Design review of a nanobody against a bacterial acylphosphatase

Target acylphosphatase: MNAGVKIVVTGVVTGVGFRWFVMRTAEKLGVTGKVRNRFNGSVEIEAEGKRNALEALVGEVRIGPRMASIRGVNVEWVPYEGKFKNFDVAF

Starting nanobody: QVQLQESGGGLVQAGGSLRLSCAASGNTFSLNEMGWYRQAPGKEREFVAGIFGDDTYYADSVKGRFTISRDNAKNTVYLQMNSLKPEDTAVYYCAAGDSATNRDYWGQGTQVTVSS

Computed backbone of the complex, before any changes:
């Protein structure tokens, strides 16, 4: 039931509020984890929680905030490790 | 080049209030994300509050007690901390993201100590 996921989002996805969109979505879904920008302009997400909540998160990430232009979303499912207590935006 | 400088930390009794400031200087034109993080001894740095445009975000542990705000004319972000608890004791760091360079910046931190 619990799972982990790593998501990489490419496109025009930094500077458009993407990390904050993800954090707000994760809070609504009860998902823990972390989201950060990368120098190459991608957004990386690590998340843990119930599988169905993580699937909902992936769905919302594919939509993104209004100002984002998503070129790709790579999703990797991983074992749950319990390594996050909340969902944070990482700088 | 961007520099962030925190101020307003100090010692306060539980139930009290403090207001932290983070002044940004240098090439601040593209700073559109700012936030506050904190780190207690022996713990990982954790998110406290963030601001993007007119939207604000809070960790569950501080909702209803802390308020983030921004004065664009002064390039300064604030953290109003009310109803402080001993568990809020930490070094508080300001962070900012630059949308033009995809670079993140950190201040050096300001100590907040809440005594019981």
């Amino acid at each position: 039931m619990n799972a982990g996921v790593k998501i990489v989002v490419t496109g025009v996805v930094t500077g458009v509020g993407f990390r904050w969109f993800v954090m707000r979505t994760a809070e609504k879904l009860g998902v823990t984890g972390k989201v950060r920008n990368r120098f190459n302009g991608s957004v990386e997400i690590e998340a843990e929680g119930k599988r169905n909540a993580l699937e909902a998160l992936v769905g919302e990430v594919r939509i993104g905030p209004r100002m984002a232009s998503i070129r790709g979303v790579n999703v990797e499912w991983v074992p749950y490790e319990g390594k996050f207590k909340n969902f944070d935006v990482a700088f | 080049q961007v520099q962030l400088q925190e101020s307003g930390g100090g010692l306060v009794q539980a139930g009290g209030s403090l207001r932290l400031s983070c002044a940004a200087s240098g090439n601040t034109f593209s700073l559109n994300e700012m936030g506050w993080y904190r780190q207690a001894p022996g713990k990982e740095r954790e998110f406290v509050a963030g601001i993007f445009g007119d939207d604000t975000y809070y960790a569950d542990s501080v909702k209803g007690r802390f308020t983030i705000s921004r004065d664009n004319a002064k390039n300064t972000v604030y953290l109003q901390m009310n109803s402080l608890k001993p568990e809020d004791t930490a070094v508080y760091y300001c962070a900012a993201g630059d949308s033009a360079t995809n670079r993140d910046y950190w201040g050096q931190g300001t100590q907040v100590t809440v005594s019981s």

The site on the target comprised a loop from Gly11 to Gly17, a helix bearing Arg19, Trp20, Met23, Arg24 and Glu27, and nearby residues including Asn37, Met67, Val89 and Phe91. Every structure and outcome described here was computed, and none was measured. Numbering runs sequentially along each chain and follows no antibody scheme. Each variant was made from, and compared with, the best design up to that point, called the reference.

Tyr57Ile, in CDR2, sharply lowered predicted binding. Tyrosine had lain against target Trp20, Met23 and Arg24, and isoleucine reached the same residues. Binder Glu33 lost its hydrogen bond to target Trp20, although new polar contacts formed elsewhere. A flat ring may cover this helix face better than a short, branched side chain.

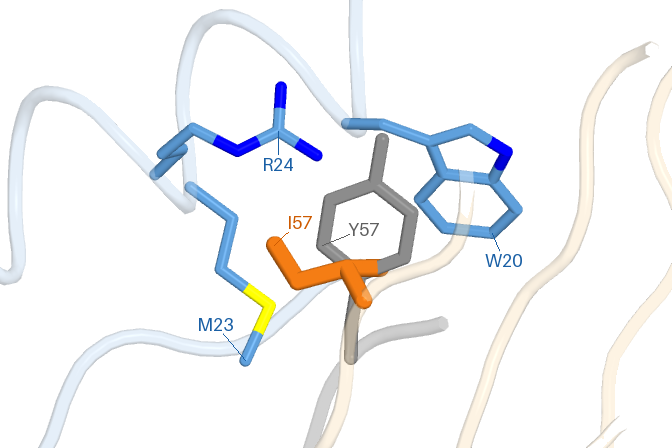
Tyr57Ile beside target Trp20, Met23 and Arg24, with the old side chain gray, the new one orange and the target's residues blue. The close-ups each come from a single predicted structure, whose polar contacts are dashed; some don't hold up in repeat predictions, and the text doesn't count them.

The Tyr58Phe variant, also in CDR2, was predicted to perform on a par with the reference. Either ring only grazed target Glu27, so the hydroxyl apparently contributed little. Tyrosine stayed.

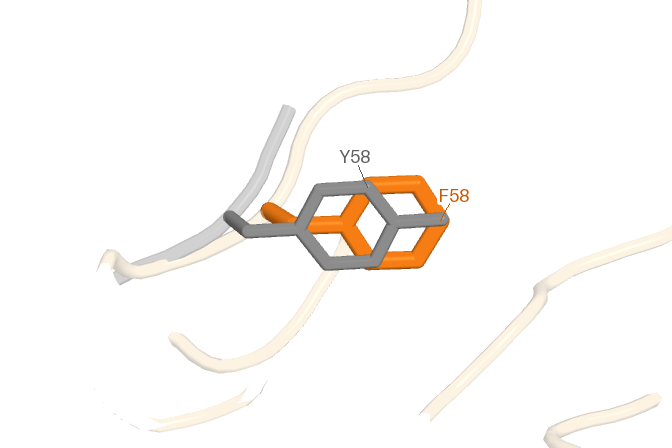
Tyr58Phe, with no target residue near enough to be drawn.

Glu33Trp, in CDR1, came with a predicted loss of affinity. Glutamate had formed a salt bridge with target Arg19 and a hydrogen bond with Trp20. Tryptophan rested against both and against Gly15, but the pose shifted and binder Tyr37 lost its hydrogen bond to the target's Val89 backbone. Added bulk seemed a poor substitute for a charge partner to the arginine.

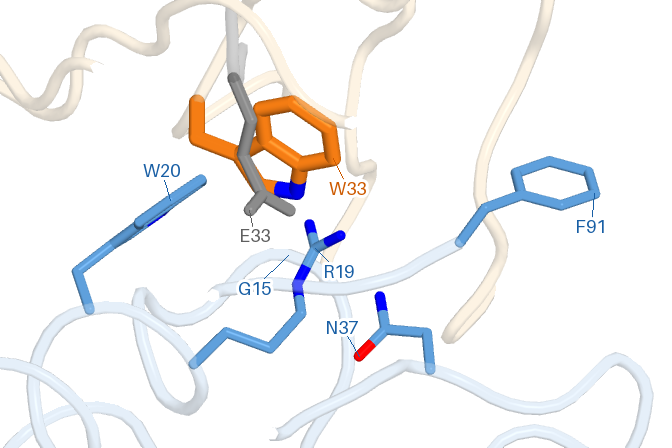
Glu33Trp with target Gly15, Arg19, Trp20, Asn37 and Phe91.

With Asp55Asn and Tyr57Ile together in CDR2, the nanobody was modelled to bind far more loosely. Asp55 had been only marginally in contact with target Arg24, while Tyr57 had covered the helix. The variant could not be placed reliably on the target, so no new contacts could be read. Tyr57Ile had been very damaging alone, and the effect of Asp55Asn remained unknown.

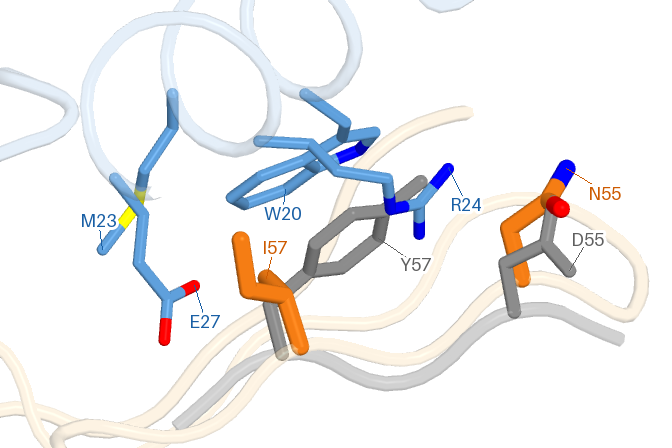
Asp55Asn and Tyr57Ile with target Trp20, Met23, Arg24 and Glu27.

Met34Asn, in CDR1, made the nanobody a stronger predicted binder and was carried forward. Methionine had only brushed target Trp20, and asparagine only brushed Trp20 and Phe91. The neighbouring binder Glu33 gained contact with target Phe91. The contacts did little to explain the gain, which may have come indirectly from how the loop sat.

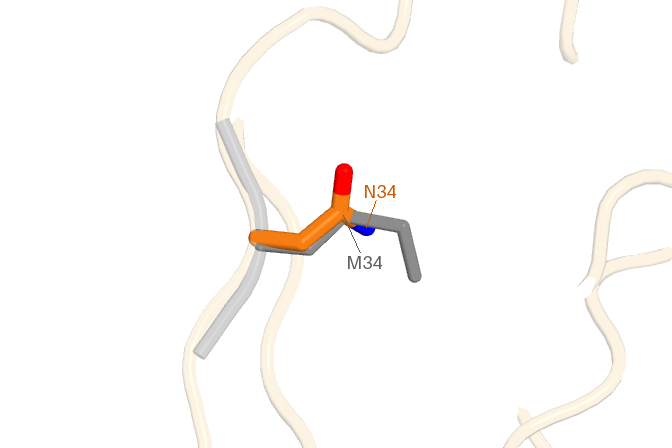
Met34Asn, with no target residue within drawing range.

When Ala95Glu was introduced at the base of CDR3, predicted binding went up, and this variant became the reference. Alanine had touched target Phe91, whereas glutamate formed a salt bridge with Arg19. The pose shifted, and binder Glu33 exchanged its hydrogen bond to target Trp20 for bonds to the backbone of Gly15 and Gly17, while binder Asn32 lost its bond to Gly15. Arginine can engage more than one carboxylate, and the added pairing plausibly drove the gain.

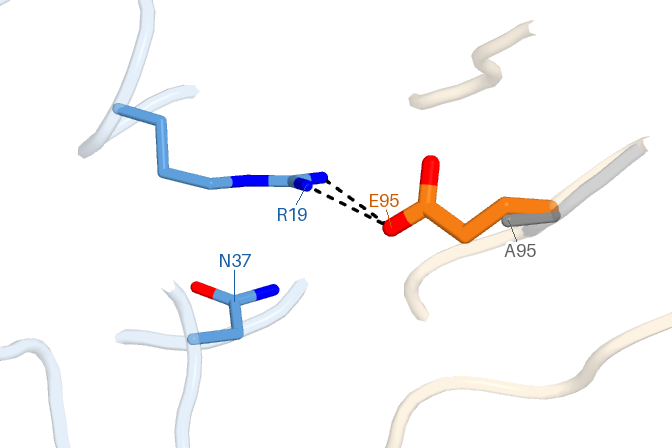
Ala95Glu with target Arg19 and Asn37, the old binder laid onto the new pose.

The Asp98Lys variant, in CDR3, performed worse than the reference in the prediction. Both side chains lay at the fringe of target Thr14 and Gly15. Elsewhere, binder Tyr57 lost a hydrogen bond it had by then formed with target Arg24. The local contacts offered no explanation, although extra positive charge may be unwelcome at an arginine-bearing site.

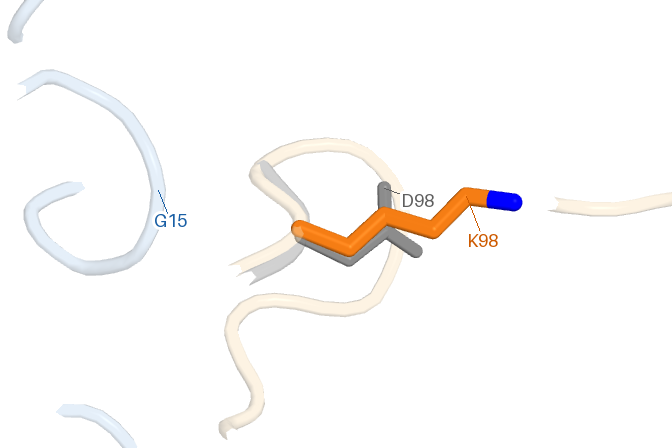
Asp98Lys near target Gly15.

Tyr57Trp in CDR2 with Asn102Gly in CDR3 brought no clear change in predicted affinity, and neither was kept. Tryptophan still covered target Trp20 and Met23 but lacked the hydrogen bond to Arg24. Asn102 had bonded to the backbone of target Gly11, Val13 and Thr14 and touched Gly41, while glycine held Thr14 through its own backbone. Both mutations may have been tolerated, or one may have offset the other.

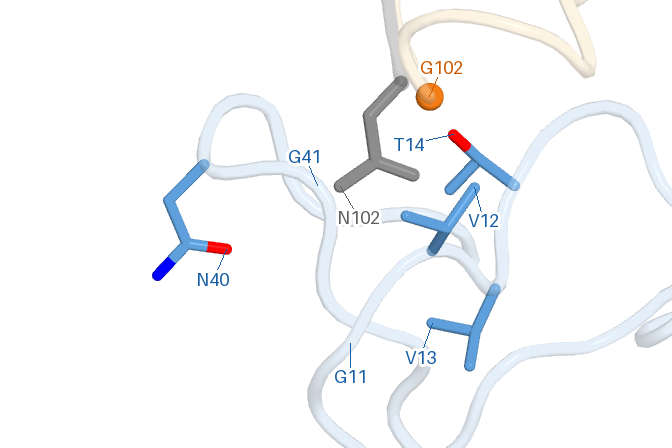
Asn102Gly with target Gly11, Val12, Val13, Thr14, Asn40 and Gly41.

With Asn102Gln alone, the nanobody was expected to bind more loosely. The longer amide kept the hydrogen bonds to the backbone of target Val13 and Thr14 and lay against Val12 and Thr14, but gave up Gly11 and Gly41. Binder Glu33 also lost its bond to target Gly15, and binder Tyr57 its bond to Arg24. In this setting, the extra length seemed to unsettle the wider fit.

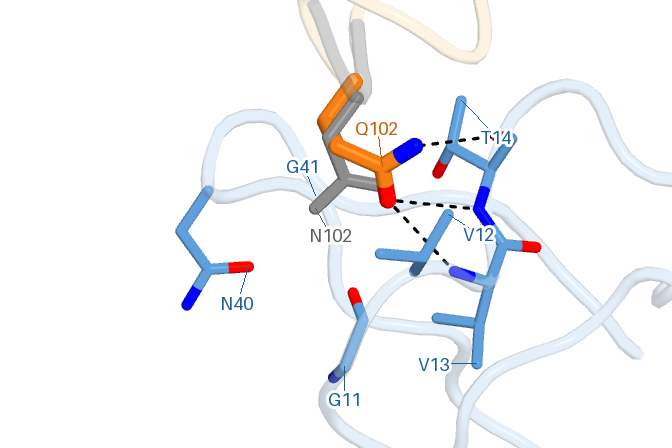
Asn102Gln beside target Gly11 to Thr14, Asn40 and Gly41.

Ser99Gln, in CDR3, left the nanobody neither stronger nor weaker as a predicted binder, and serine stayed. Serine had touched target Gly15, whereas glutamine reached Val16 and hydrogen-bonded to the Met67 backbone. Binder Asn102 lost contact with target Gly41, and the exchange brought no evident benefit.

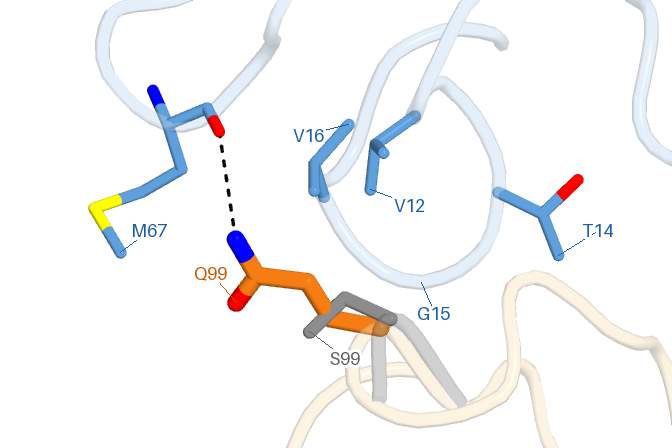
Ser99Gln with target Val12, Thr14, Gly15, Val16 and Met67.

When Ser99Thr and Asp104Arg were combined in CDR3, predicted binding fell steeply. Threonine hydrogen-bonded to the backbone of target Gly15, which serine had simply touched. Asp104, originally paired with target Arg19, was by then hydrogen-bonded to target Asn37. Arginine lost that bond and brought a positive charge close to Arg19. Repulsion was the likeliest cause, though neither mutation was tested alone.

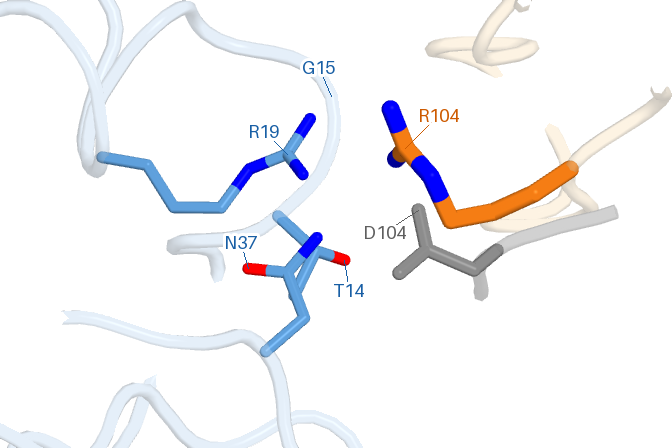
Asp104Arg with target Thr14, Gly15, Arg19 and Asn37.

The Ser99Asp variant was computed to perform below the reference. Aspartate touched target Gly15 as serine had, and binder Glu33 gained contact with target Trp20, so the contacts did not account for the loss. Since neutral glutamine was tolerated, the cost may have come from placing a carboxylate against the loop without a charge partner.

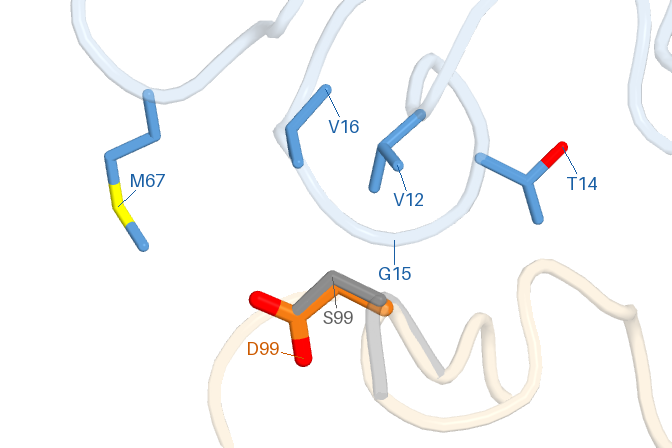
Ser99Asp beside target Val12, Thr14, Gly15, Val16 and Met67.

Phe52Met with Tyr57Phe, both in CDR2, gave a predicted drop in affinity. Methionine kept target Val16 and Trp20 but exchanged Gly17 for Met67. Phenylalanine at 57 lay against target Trp20, Met23 and Arg24, without the hydroxyl needed to bond to the arginine. Either mutation could have been responsible.

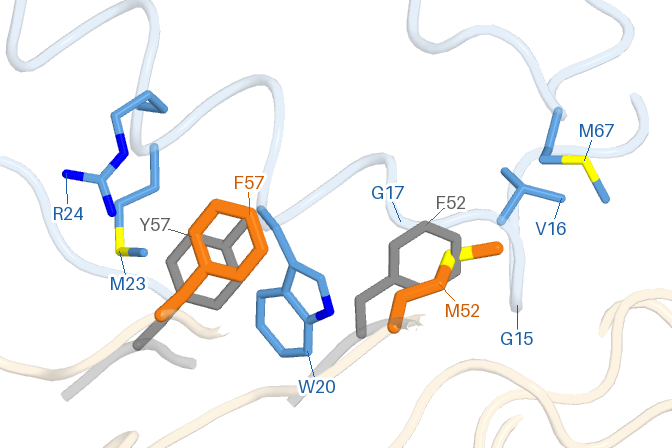
Phe52Met and Tyr57Phe with target Gly15 to Gly17, Trp20, Met23, Arg24 and Met67.

With Asn102Arg, modelled binding was looser. Arginine bonded to the backbone of target Gly11 and Asn40 and still touched Gly41, but lost Val13 and Thr14 and came close to target Arg71. Leaving that part of the loop and approaching a like charge probably both counted against it.

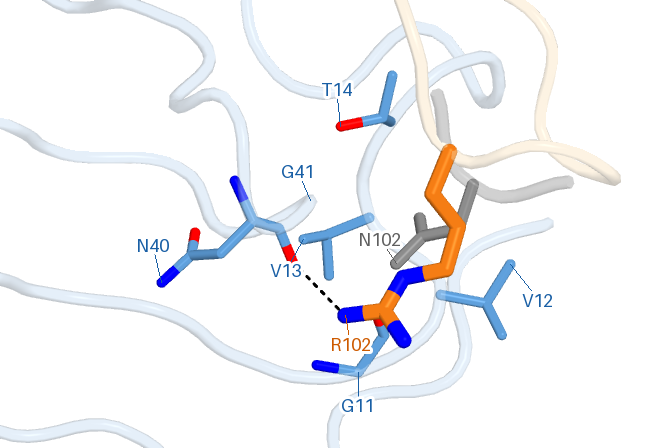
Asn102Arg with target Gly11 to Thr14, Asn40 and Gly41.

Phe52Val in CDR2 with Asn102Gln in CDR3 made the nanobody a stronger predicted binder, and both entered the reference. Valine kept target Val16 and Trp20 while giving up Gly17, and glutamine made the same contacts as it had alone. Binder Glu33 settled against target Gly17 and Trp20, and binder Asn32 reached Met67. The gain came even though binder Tyr57 lost its contact with target Met23 and its bond to Arg24. Because Asn102Gln alone had been unfavorable on the same reference, the result pointed to Phe52Val, by itself or in concert with glutamine. The smaller side chain may have let the binder seat more comfortably.

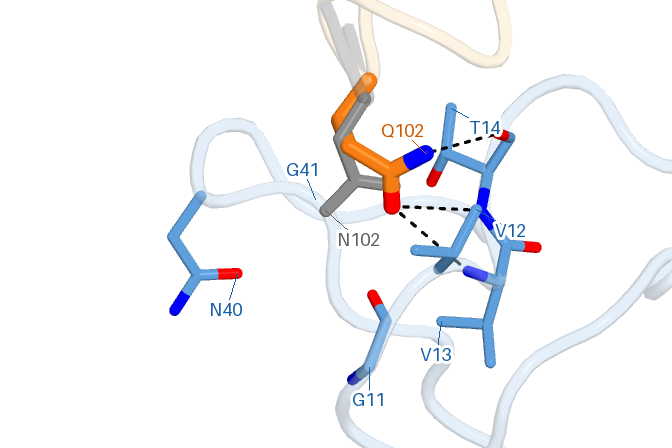
Asn102Gln with target Gly11, Val12, Val13, Thr14, Asn40 and Gly41.

When Glu33Val was made in CDR1, predicted binding dropped sharply, and glutamate was retained. Valine touched target Gly15, Val16 and Trp20 but could supply neither the salt bridge to Arg19 nor the hydrogen bond to the Gly17 backbone. A salt bridge between binder Lys63 and target Glu27 did not compensate. As both a large and a small hydrophobic replacement had fared worse, the carboxylate appeared to be what mattered.

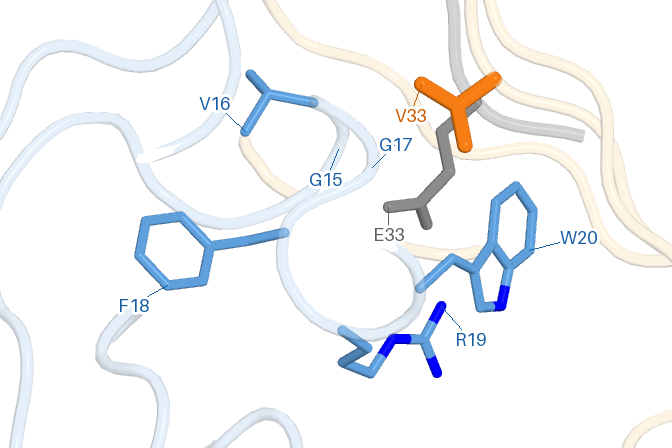
Glu33Val with target Gly15 to Trp20.

The best design overall carried Met34Asn, Phe52Val, Ala95Glu and Asn102Gln. It was predicted to bind far better than the starting nanobody, with a confidently modelled interface.

Final nanobody: QVQLQESGGGLVQAGGSLRLSCAASGNTFSLNENGWYRQAPGKEREFVAGIVGDDTYYADSVKGRFTISRDNAKNTVYLQMNSLKPEDTAVYYCEAGDSATQRDYWGQGTQVTVSS

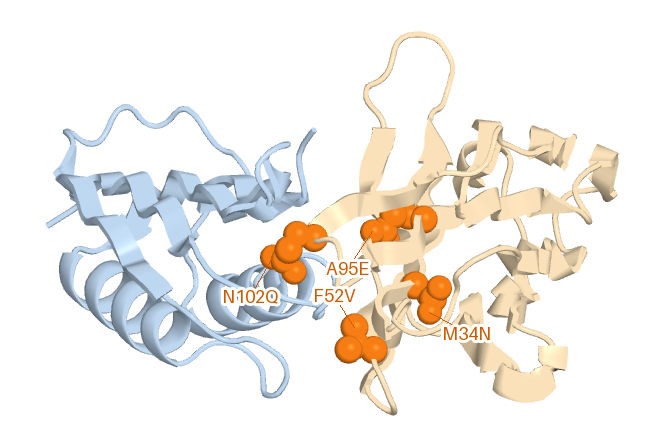
The whole final complex, with the target pale blue, the binder pale orange and the side chains that differ from the start as orange spheres.

Above all, the predictions favored acidic partners for target Arg19, supplied by binder Glu33 and Glu95, with Asp104 bonding to target Asn37 nearby. Around target Trp20 they favored a ring at binder position 57, with tyrosine the best supported, and a compact valine at 52, tested only alongside Gln102. The target's Val13 and Thr14 backbone took hydrogen bonds from an amide at binder 102, where the preferred length depended on context. Binder Asn34 was favored for reasons that remained unclear. Framework residues Tyr37, Arg45, Phe47 and Trp106 together covered target Trp20, Met23, Val89 and Phe91, but were never varied.

The predictions argued against hydrophobic replacements for binder Glu33, isoleucine at 57 and positive charge at 98, 102 and probably 104. They also disfavored aspartate at 99, so negative charge seemed most useful where it had a definite partner on the target.